# Editing a minibinder against a DUF3617 family protein

The target was a DUF3617 family protein from Sphingomonadaceae.

Target sequence: MIKRTLALGAAVAAMMTAPAATQGGIDALRGIEAGAWELTLPGTRTAPIRMCVGEVSQLAQVAHRGRQCTRVTVDEQGKDVLIHYTCSGAGFGRVKMSVVTPRSLRIETQGVAGQLPFHTTYHARRVGAC

Starting binder sequence: QEKKLSKKEQLEEAEEIKKEIKKYVKNPKELIVLKLIFDNIKKAIKKGNFPALNKYGFEIRKALFAVFGLDLEKKGDKLIVSKQ

This is the structural model for those sequences.
Amino acid sequence: MIKRTLALGAAVAAMMTAPAATQGGIDALRGIEAGAWELTLPGTRTAPIRMCVGEVSQLAQVAHRGRQCTRVTVDEQGKDVLIHYTCSGAGFGRVKMSVVTPRSLRIETQGVAGQLPFHTTYHARRVGAC
Amino acid sequence: QEKKLSKKEQLEEAEEIKKEIKKYVKNPKELIVLKLIFDNIKKAIKKGNFPALNKYGFEIRKALFAVFGLDLEKKGDKLIVSKQ
């Protein structure tokens, strides 16, 4: 009986793949994690807005936090996504979300909240789990 | 001259704004959004929950146009629409 033992150790290529997650079919947000995010107004000393989200696209509703809204993704180009939303009680917005890093977004918001027009740009950073 | 619109006049105003915006909207998904936004506005007007047309007038019209990427300007008695 002839035993043939061939043991060649191949170097294990460390493939560090981040989980690829599609955010409700929004390719631009692929790999951007849900959880706790802080939104700030650049160049100001205003307190950060903290949002705990189950979906990254929920950050589009920063002006209508806690409202039940319909969101529609109307365009995607590269790292940019354009989202419109409308809420019960007639709040609405147009939001451009731009991926800056895997943990940071630029969020340009425009619409009507509390019967008042708004036009605000936030920087958003993921700060952890909720 | 303070202008106060009745509910009927507010519904007519909302429909006029929607029609004017619709002239400039080509994207099928934006047309869906246009319908959804104005359906909610009309529901709110019927319930007395959208006083913004009476309170803010032109500024609300300008904001509605801006959501669709349109810049509405007032020059004298005329309204001018342009792309942002």

All structures and binding outcomes here were computed predictions, and none was measured.

## Helix 2 and the strand around target Thr86

The first candidate was Asn40His/Ile41Ala/Ala44Phe, all on binder helix 2. Asn40 had hydrogen-bonded to target Thr86 and the backbone of Cys87. Ile41 had grazed target Ala90 and Phe92, and Ala44 only Ala90. The triple mutation was predicted to compromise affinity severely. No reliable bound structure emerged, so the cause stayed open, though replacing a compact hydrogen-bonding amide with a ring may have contributed.

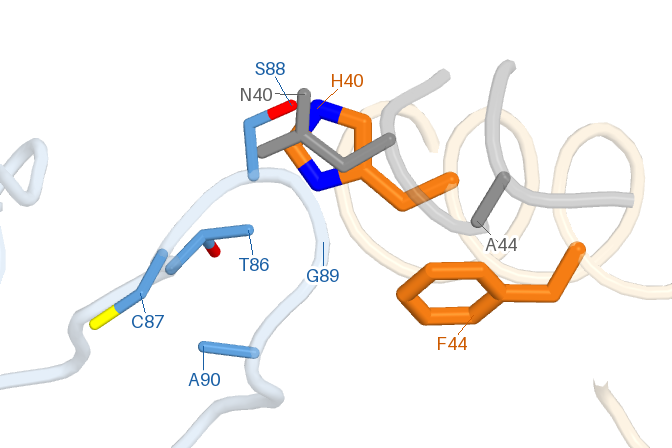
Asn40His and Ala44Phe beside target Thr86 to Ala90, with old side chains in gray, new ones in orange and target residues in blue. The close-ups each come from a single predicted structure, whose polar contacts are dashed; only those that persist from model to model count as bonds in the text.

The starting design remained the template, the best design so far, and next received Val25Ile/Ile37Asn. Val25, in a loop, had made no lasting target contact, while Ile37 on helix 2 had rested against target Thr86 and Phe92. Here the pair lowered predicted binding sharply. The complex could not be modelled with confidence, and the effects of the two edits could not be separated.

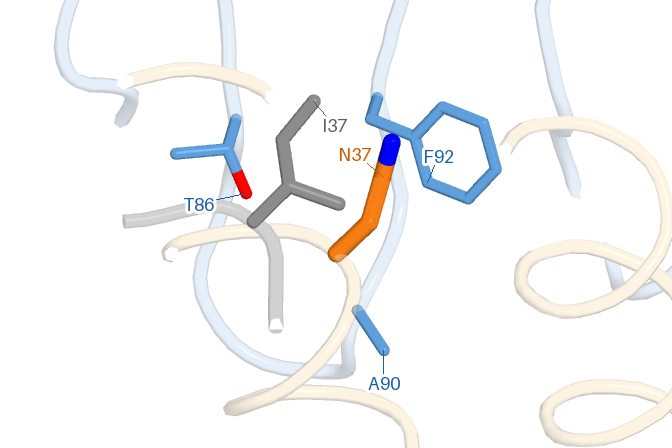
Ile37Asn laid onto the earlier design's pose, near target Thr86, Ala90 and Phe92.

## Helix 4 and the contacts around target Gln115

Tyr56Asn/Val67Met changed a loop tyrosine that had leaned on target Gln115 and Leu116, and a helix 4 valine that had touched target Phe92 and Arg94, with a backbone hydrogen bond to the latter. Adding these edits was expected to make binding tighter, and the candidate became the template. Met67 spread across target His84, Phe92, Gly93 and Arg94, its backbone bonding to His84. Asn56 only brushed the tyrosine's partners, and binder Ala63 left target Pro117. The longer, flexible methionine probably covered this patch of sheet better, although neither edit was tried alone.

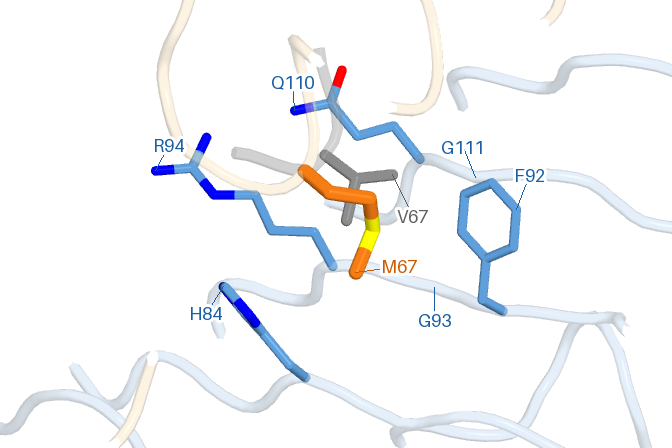
Val67Met with target His84, Phe92, Gly93 and Arg94.

Next came Leu36Ile/Ala52Glu/Met67Leu. Leu36 on helix 2 had skimmed target Thr70 and Thr86, Ala52 on helix 3 had held target Gln115 through packing and a backbone hydrogen bond, and Met67 had covered the patch just described. The mutations greatly compromised computed affinity. Ile36 still skimmed target Thr86, but Glu52 made no steady contact. Leu67 had backbone bonds to target His84 and Arg94 yet packed only against Phe92 and Gly93. Both leucine's shorter reach and the new charge on helix 3 were plausible causes.

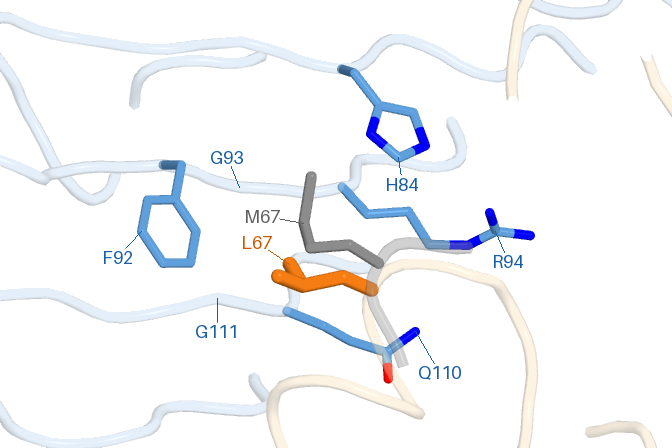
Met67Leu among target His84, Phe92, Gly93 and Arg94.

Glu30Asp/Ile60Val shortened two side chains by a carbon each. Glu30 on helix 2 had lain against target Val74, and Ile60 on helix 4 against target Val112 and Pro117. Here modelled binding fell steeply, with no dependable placement of the binder. Both edits preserved chemical class, which suggested that reach or shape mattered at one or both sites. Aspartate and valine also tend to favor helices less than the residues they replaced.

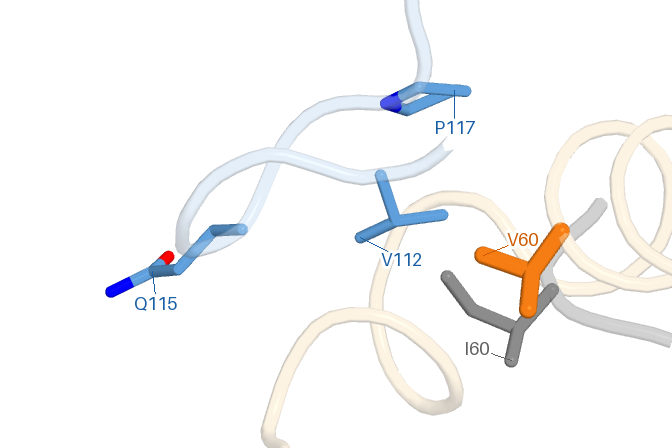
Ile60Val near target Val112, Gln115 and Pro117.

Asn49Pro/Pro51Phe altered the entry to helix 3. The backbone of loop residue Asn49 had hydrogen-bonded to target Gln115, and Pro51 had sat against the same glutamine. Adding the pair was predicted to make binding weaker. Pro49 had no stable contact, and Phe51 only grazed target Gln115. Proline restricts the backbone and lacks an amide hydrogen, so moving it may have reshaped this turn.

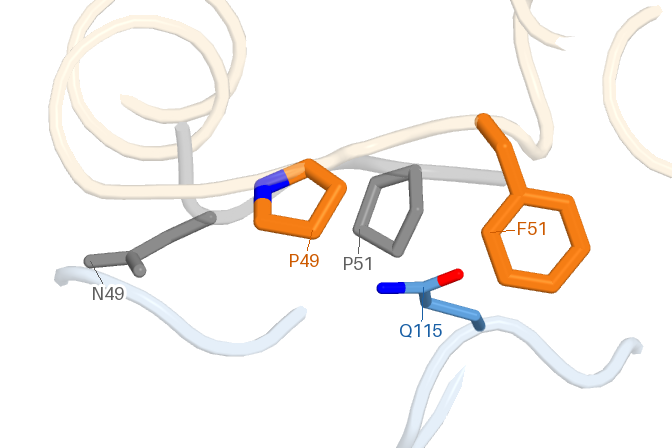
Asn49Pro and Pro51Phe beside target Gln115.

## The flanks at target Val74 and Gln110

In Lys29Leu/Ala66Tyr/Gln84Ser, the helix 2 lysine had contacted target Val74, while Ala66 on helix 4 and the binder's terminal Gln84 had lightly touched target Arg94 and Gln110. The mutations heavily compromised predicted affinity. Tyr66 packed against both of those target residues and hydrogen-bonded to Arg94, Leu29 stayed on target Val74, and Ser84 lost contact. Elsewhere, binder Asn27 lost its bond to the target Val74 backbone, and binder Phe50 left target Gln115. Those losses may have outweighed the tyrosine's new contacts.

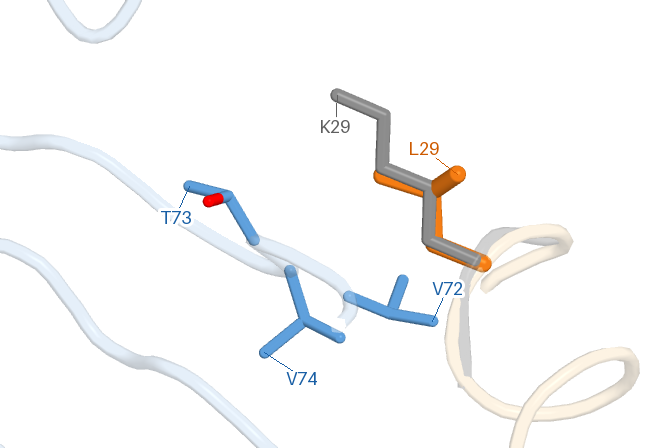
Lys29Leu alongside target Val72, Thr73 and Val74.

Glu59Met/Ala66Ile put larger hydrophobic groups on helix 4, where Glu59 had scarcely reached target Pro117 and Ala66 had skimmed target Arg94 and Gln110. Here computed binding held about steady, and the template was kept. Met59 settled on target Pro117 and Ile66 on target Gln110, but binder Ala52 lost its hold on target Gln115. The gains and losses may have cancelled.

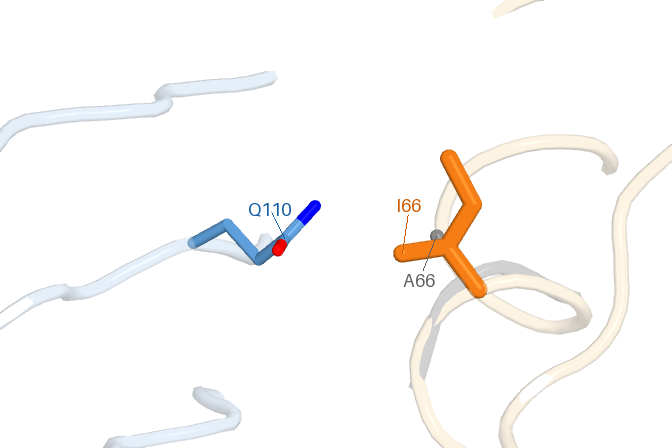
Ala66Ile next to target Gln110.

## Helix 2 and its neighboring loops

Asn27Val/Asn40His replaced two hydrogen-bonding amides. Loop residue Asn27 had bonded to the backbone of target Val74, and Asn40 to target Thr86 and Cys87. Adding these edits was expected to make binding far weaker. No trustworthy pose was found. Valine's side chain cannot hydrogen-bond, and His40 had now appeared in two poor candidates, so either edit could have been responsible.

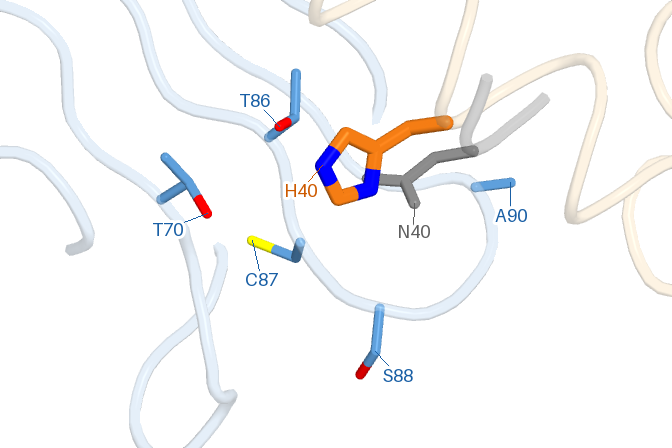
Asn40His near target Thr70, Thr86, Cys87 and Ser88.

Ala44Ser/Asn49Gln/Ala66Gly followed. Ala44 had been in slight contact with target Ala90, as had Ala66 with target Arg94 and Gln110, and the Asn49 backbone had bonded to target Gln115. The mutations largely spared predicted affinity but were not carried forward. Ser44 brushed target Gly89 and Ala90, Gln49 kept the backbone bond, and the Gly66 backbone bonded to target Gln110. Binder Asn40 traded its hydrogen bond to target Thr86 for packing. The edited sites probably tolerated modest changes because their side chains had contributed little.

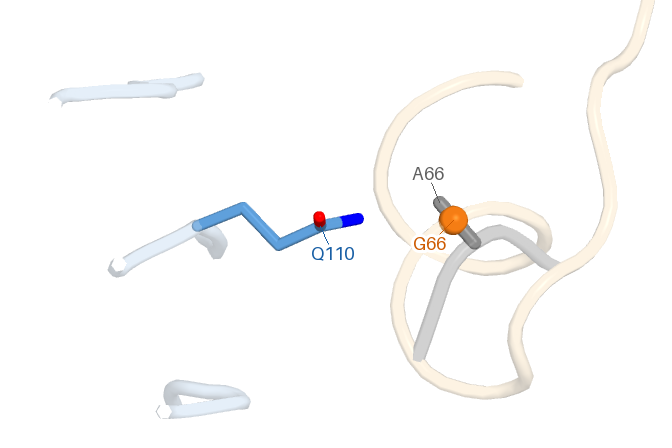
Ala66Gly beside target Gln110.

Asn40Lys/Phe50Tyr/Ala52Met revisited the amide bonded to target Thr86 and Cys87 and the alanine on target Gln115. Between them, loop residue Phe50 had packed against target Ala90 and Gln115. Here the edits lowered modelled binding substantially. Tyr50 kept the same partners, while Lys40 touched target Thr86 and Met52 touched target Gln115 without the earlier hydrogen bonds. Longer side chains apparently made poor substitutes for that combination of close polar contacts.

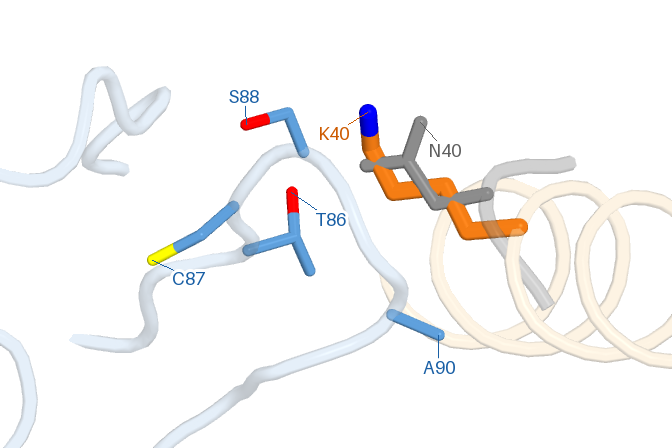
Asn40Lys with target Thr86, Cys87, Ser88 and Ala90.

In Lys18Glu/Val33Ala/Ile37Asn, Lys18 on helix 1 had no regular target partner. On helix 2, Val33 had packed against target Val72 and His84, and Ile37 against target Thr86 and Phe92. Adding the three was predicted to make binding tighter, and this candidate became the template.

Glu18 stayed off the interface, Ala33 kept the valine's partners, and Asn37 kept the isoleucine's while adding a hydrogen bond to target Thr86. Binder Ala44 gained packing on target Gly89, though binder Asn40 lost its bond to target Cys87. Ile37Asn had fared badly alongside Val25Ile, so context evidently mattered. Perhaps the smaller Ala33, one turn away, let the helix settle where the amide could bond.

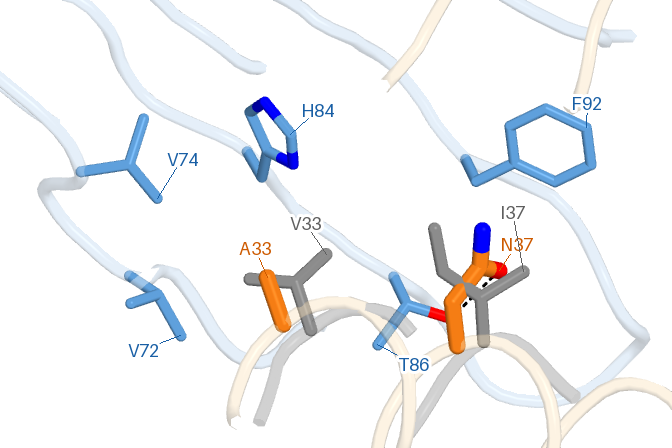
Val33Ala and Ile37Asn facing target Val72, His84, Thr86 and Phe92.

Ile17Leu/Ala44Phe/Gly69Asp was built on that template. Ile17 on helix 1 had been off the interface, Ala44 had nestled against target Gly89 and Ala90, and loop residue Gly69 had grazed target Arg94. The mutations compromised computed affinity. Leu17 stayed clear of the target, Asp69 formed a salt bridge with target Arg94, and Phe44 covered target Ser88 to Ala90. However, binder Ala33 left target Val72, and binder Asn37 lost both its bond and its packing with target Thr86. The bulky ring may have levered helix 2 out of position.

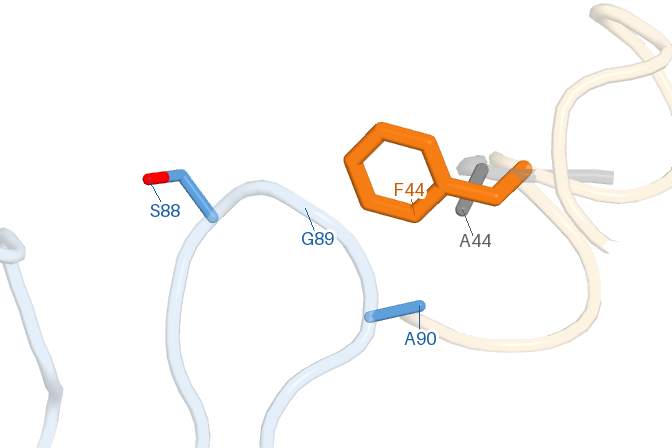
Ala44Phe against target Ser88, Gly89 and Ala90.

The next candidate was Asn37Gly/Asn49His/Ala52Glu. Asn37 had engaged target Thr86 and Phe92, Asn49 had only brushed target Gly89 and Gln115 in this template, and Ala52 had still held target Gln115. Here predicted binding dropped. Gly37 and Glu52 hardly reached the old partners, and His49 made no steady contact. Binder Phe38 gained packing on target Phe92, but that seemingly could not offset the losses. Glycine may also have loosened the helix.

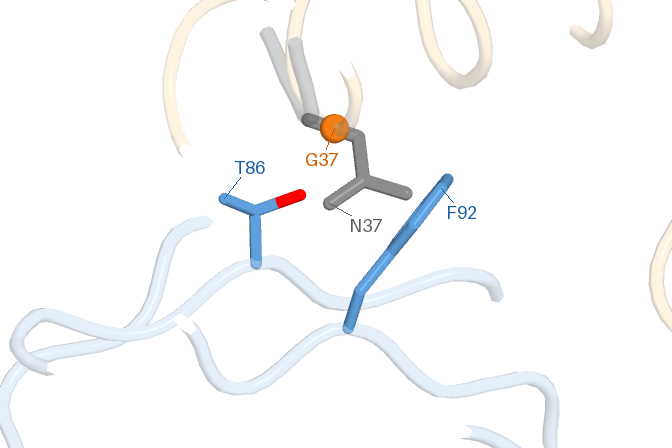
Asn37Gly near target Thr86 and Phe92.

## The sheet around target His84 and the turn at Gly89

Glu30Ala/Ala33Lys/Ala52Val changed the binder residues that had rested on target Val74, on Val72 and His84, and on Gln115, respectively. Adding them was expected to make binding much weaker. Without a credible complex there were no new contacts to interpret. A long, charged lysine may have fitted poorly where alanine and valine had both sat, but the other two edits also altered interface residues.

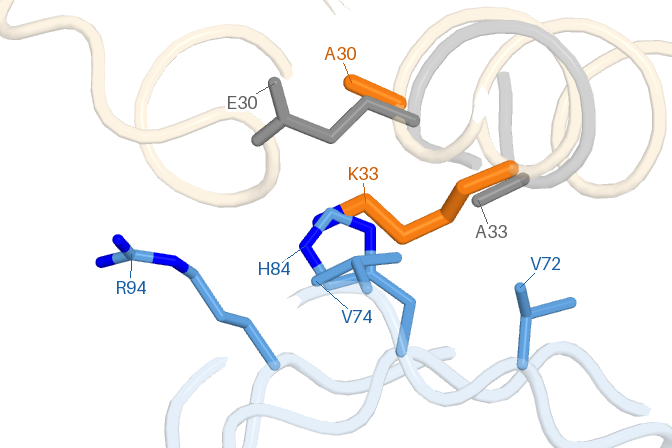
Ala33Lys and Glu30Ala laid onto the earlier design's pose, with target Val72, Val74, His84 and Arg94.

Val25Ile/Ala44Phe paired the loop valine, which had no consistent target contact, with the alanine on target Gly89 and Ala90. The double mutation severely compromised modelled affinity. Ile25 remained off the target. Phe44 again covered target Ser88 to Ala90, and again binder Ala33 and Asn37 lost packing on target Val72 and Thr86. The repeat supported the idea that bulk here shifted helix 2. Val25Ile had now featured in two steep declines, although its contacts offered no explanation.

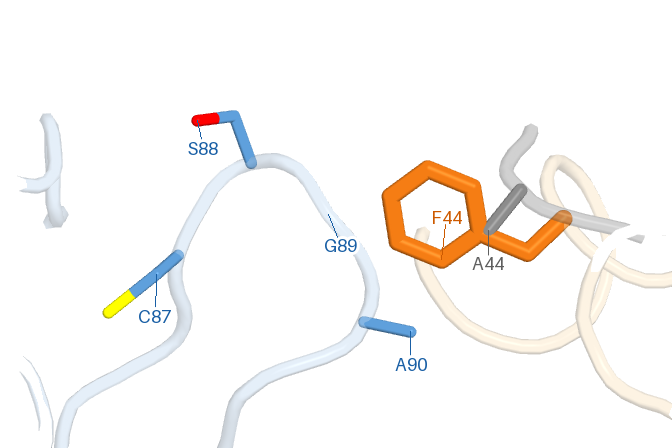
Ala44Phe beside target Cys87, Ser88, Gly89 and Ala90.

Ile41Gly/Leu64Trp/Met67Glu edited three residues from helices 2 and 4 that had converged on target Phe92, with Met67 also covering target His84, Gly93 and Arg94. Here the edits lowered computed binding drastically. Gly41 left target Phe92, while Trp64 stayed on it. Glu67 added a hydrogen bond to the target Arg94 backbone but stopped packing on His84, and binder Asn37 lost its hold on target Thr86. A gap, a larger ring and a charge together probably disrupted this hydrophobic cluster.

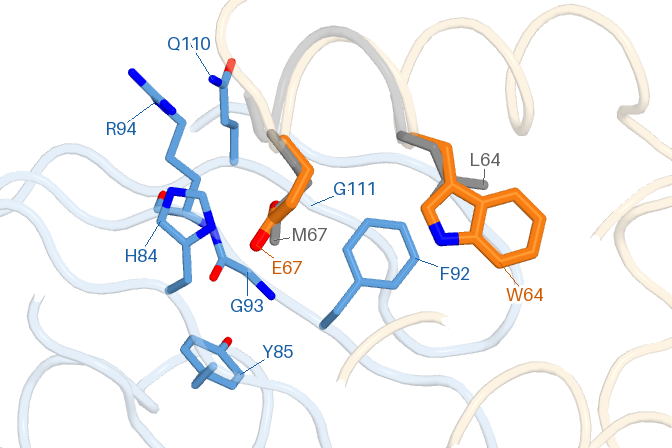
Met67Glu and Leu64Trp around target His84, Phe92, Gly93 and Arg94.

In Leu36Lys/Ala44Tyr/Phe50Tyr, Leu36 had skimmed target Thr70, Val72 and Thr86. Ala44 had sat on target Gly89 and Ala90, and Phe50 on Ala90. Adding these edits was predicted to make binding far weaker, and no convincing bound arrangement emerged. Crowding by another aromatic ring at binder position 44 would fit the earlier results, though the other edits could not be excluded.

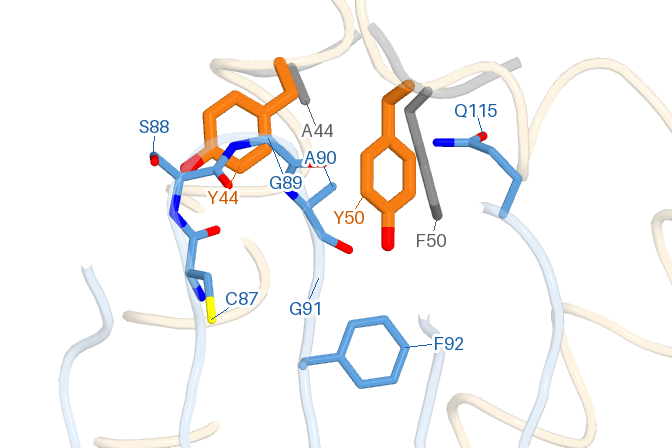
Ala44Tyr and Phe50Tyr laid onto the earlier design's pose, near target Gly89, Ala90, Phe92 and Gln115.

## The whole interface

The best design combined Tyr56Asn/Val67Met with Lys18Glu/Val33Ala/Ile37Asn. It was predicted to bind far better than the start, with a confidently modelled interface.

Final binder sequence: QEKKLSKKEQLEEAEEIEKEIKKYVKNPKELIALKLNFDNIKKAIKKGNFPALNKNGFEIRKALFAMFGLDLEKKGDKLIVSKQ

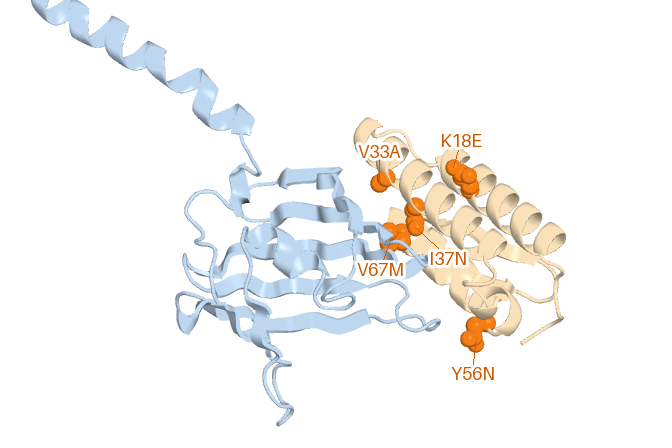
The final complex, with the target in pale blue, the binder in pale orange and side chains that differ from the start as orange spheres.

The predictions favored a hydrophobic center, with binder Ile41, Leu64 and Met67 around target Phe92, and binder Met67 and Phe68 on target His84. Along helix 2 they favored small residues at 33 and 44, and asparagines at 37 and 40 to hydrogen-bond with target Thr86. On one flank, binder Asn27, Lys29 and Glu30 held target Val74. On the other, binder Pro51 and Ala52 met target Gln115, Phe50 met target Ala90, and Ile60 reached target Val112 and Pro117.

They disfavored candidates with aromatic rings at binder position 44, histidine or lysine at 40, larger residues at 52, shorter ones at 30, or leucine or glutamate at 67. Because edits always came in groups, each of these preferences remained an inference. Overall, the predictions favored keeping helix 2 seated along the target's strands over adding contacts at the rim.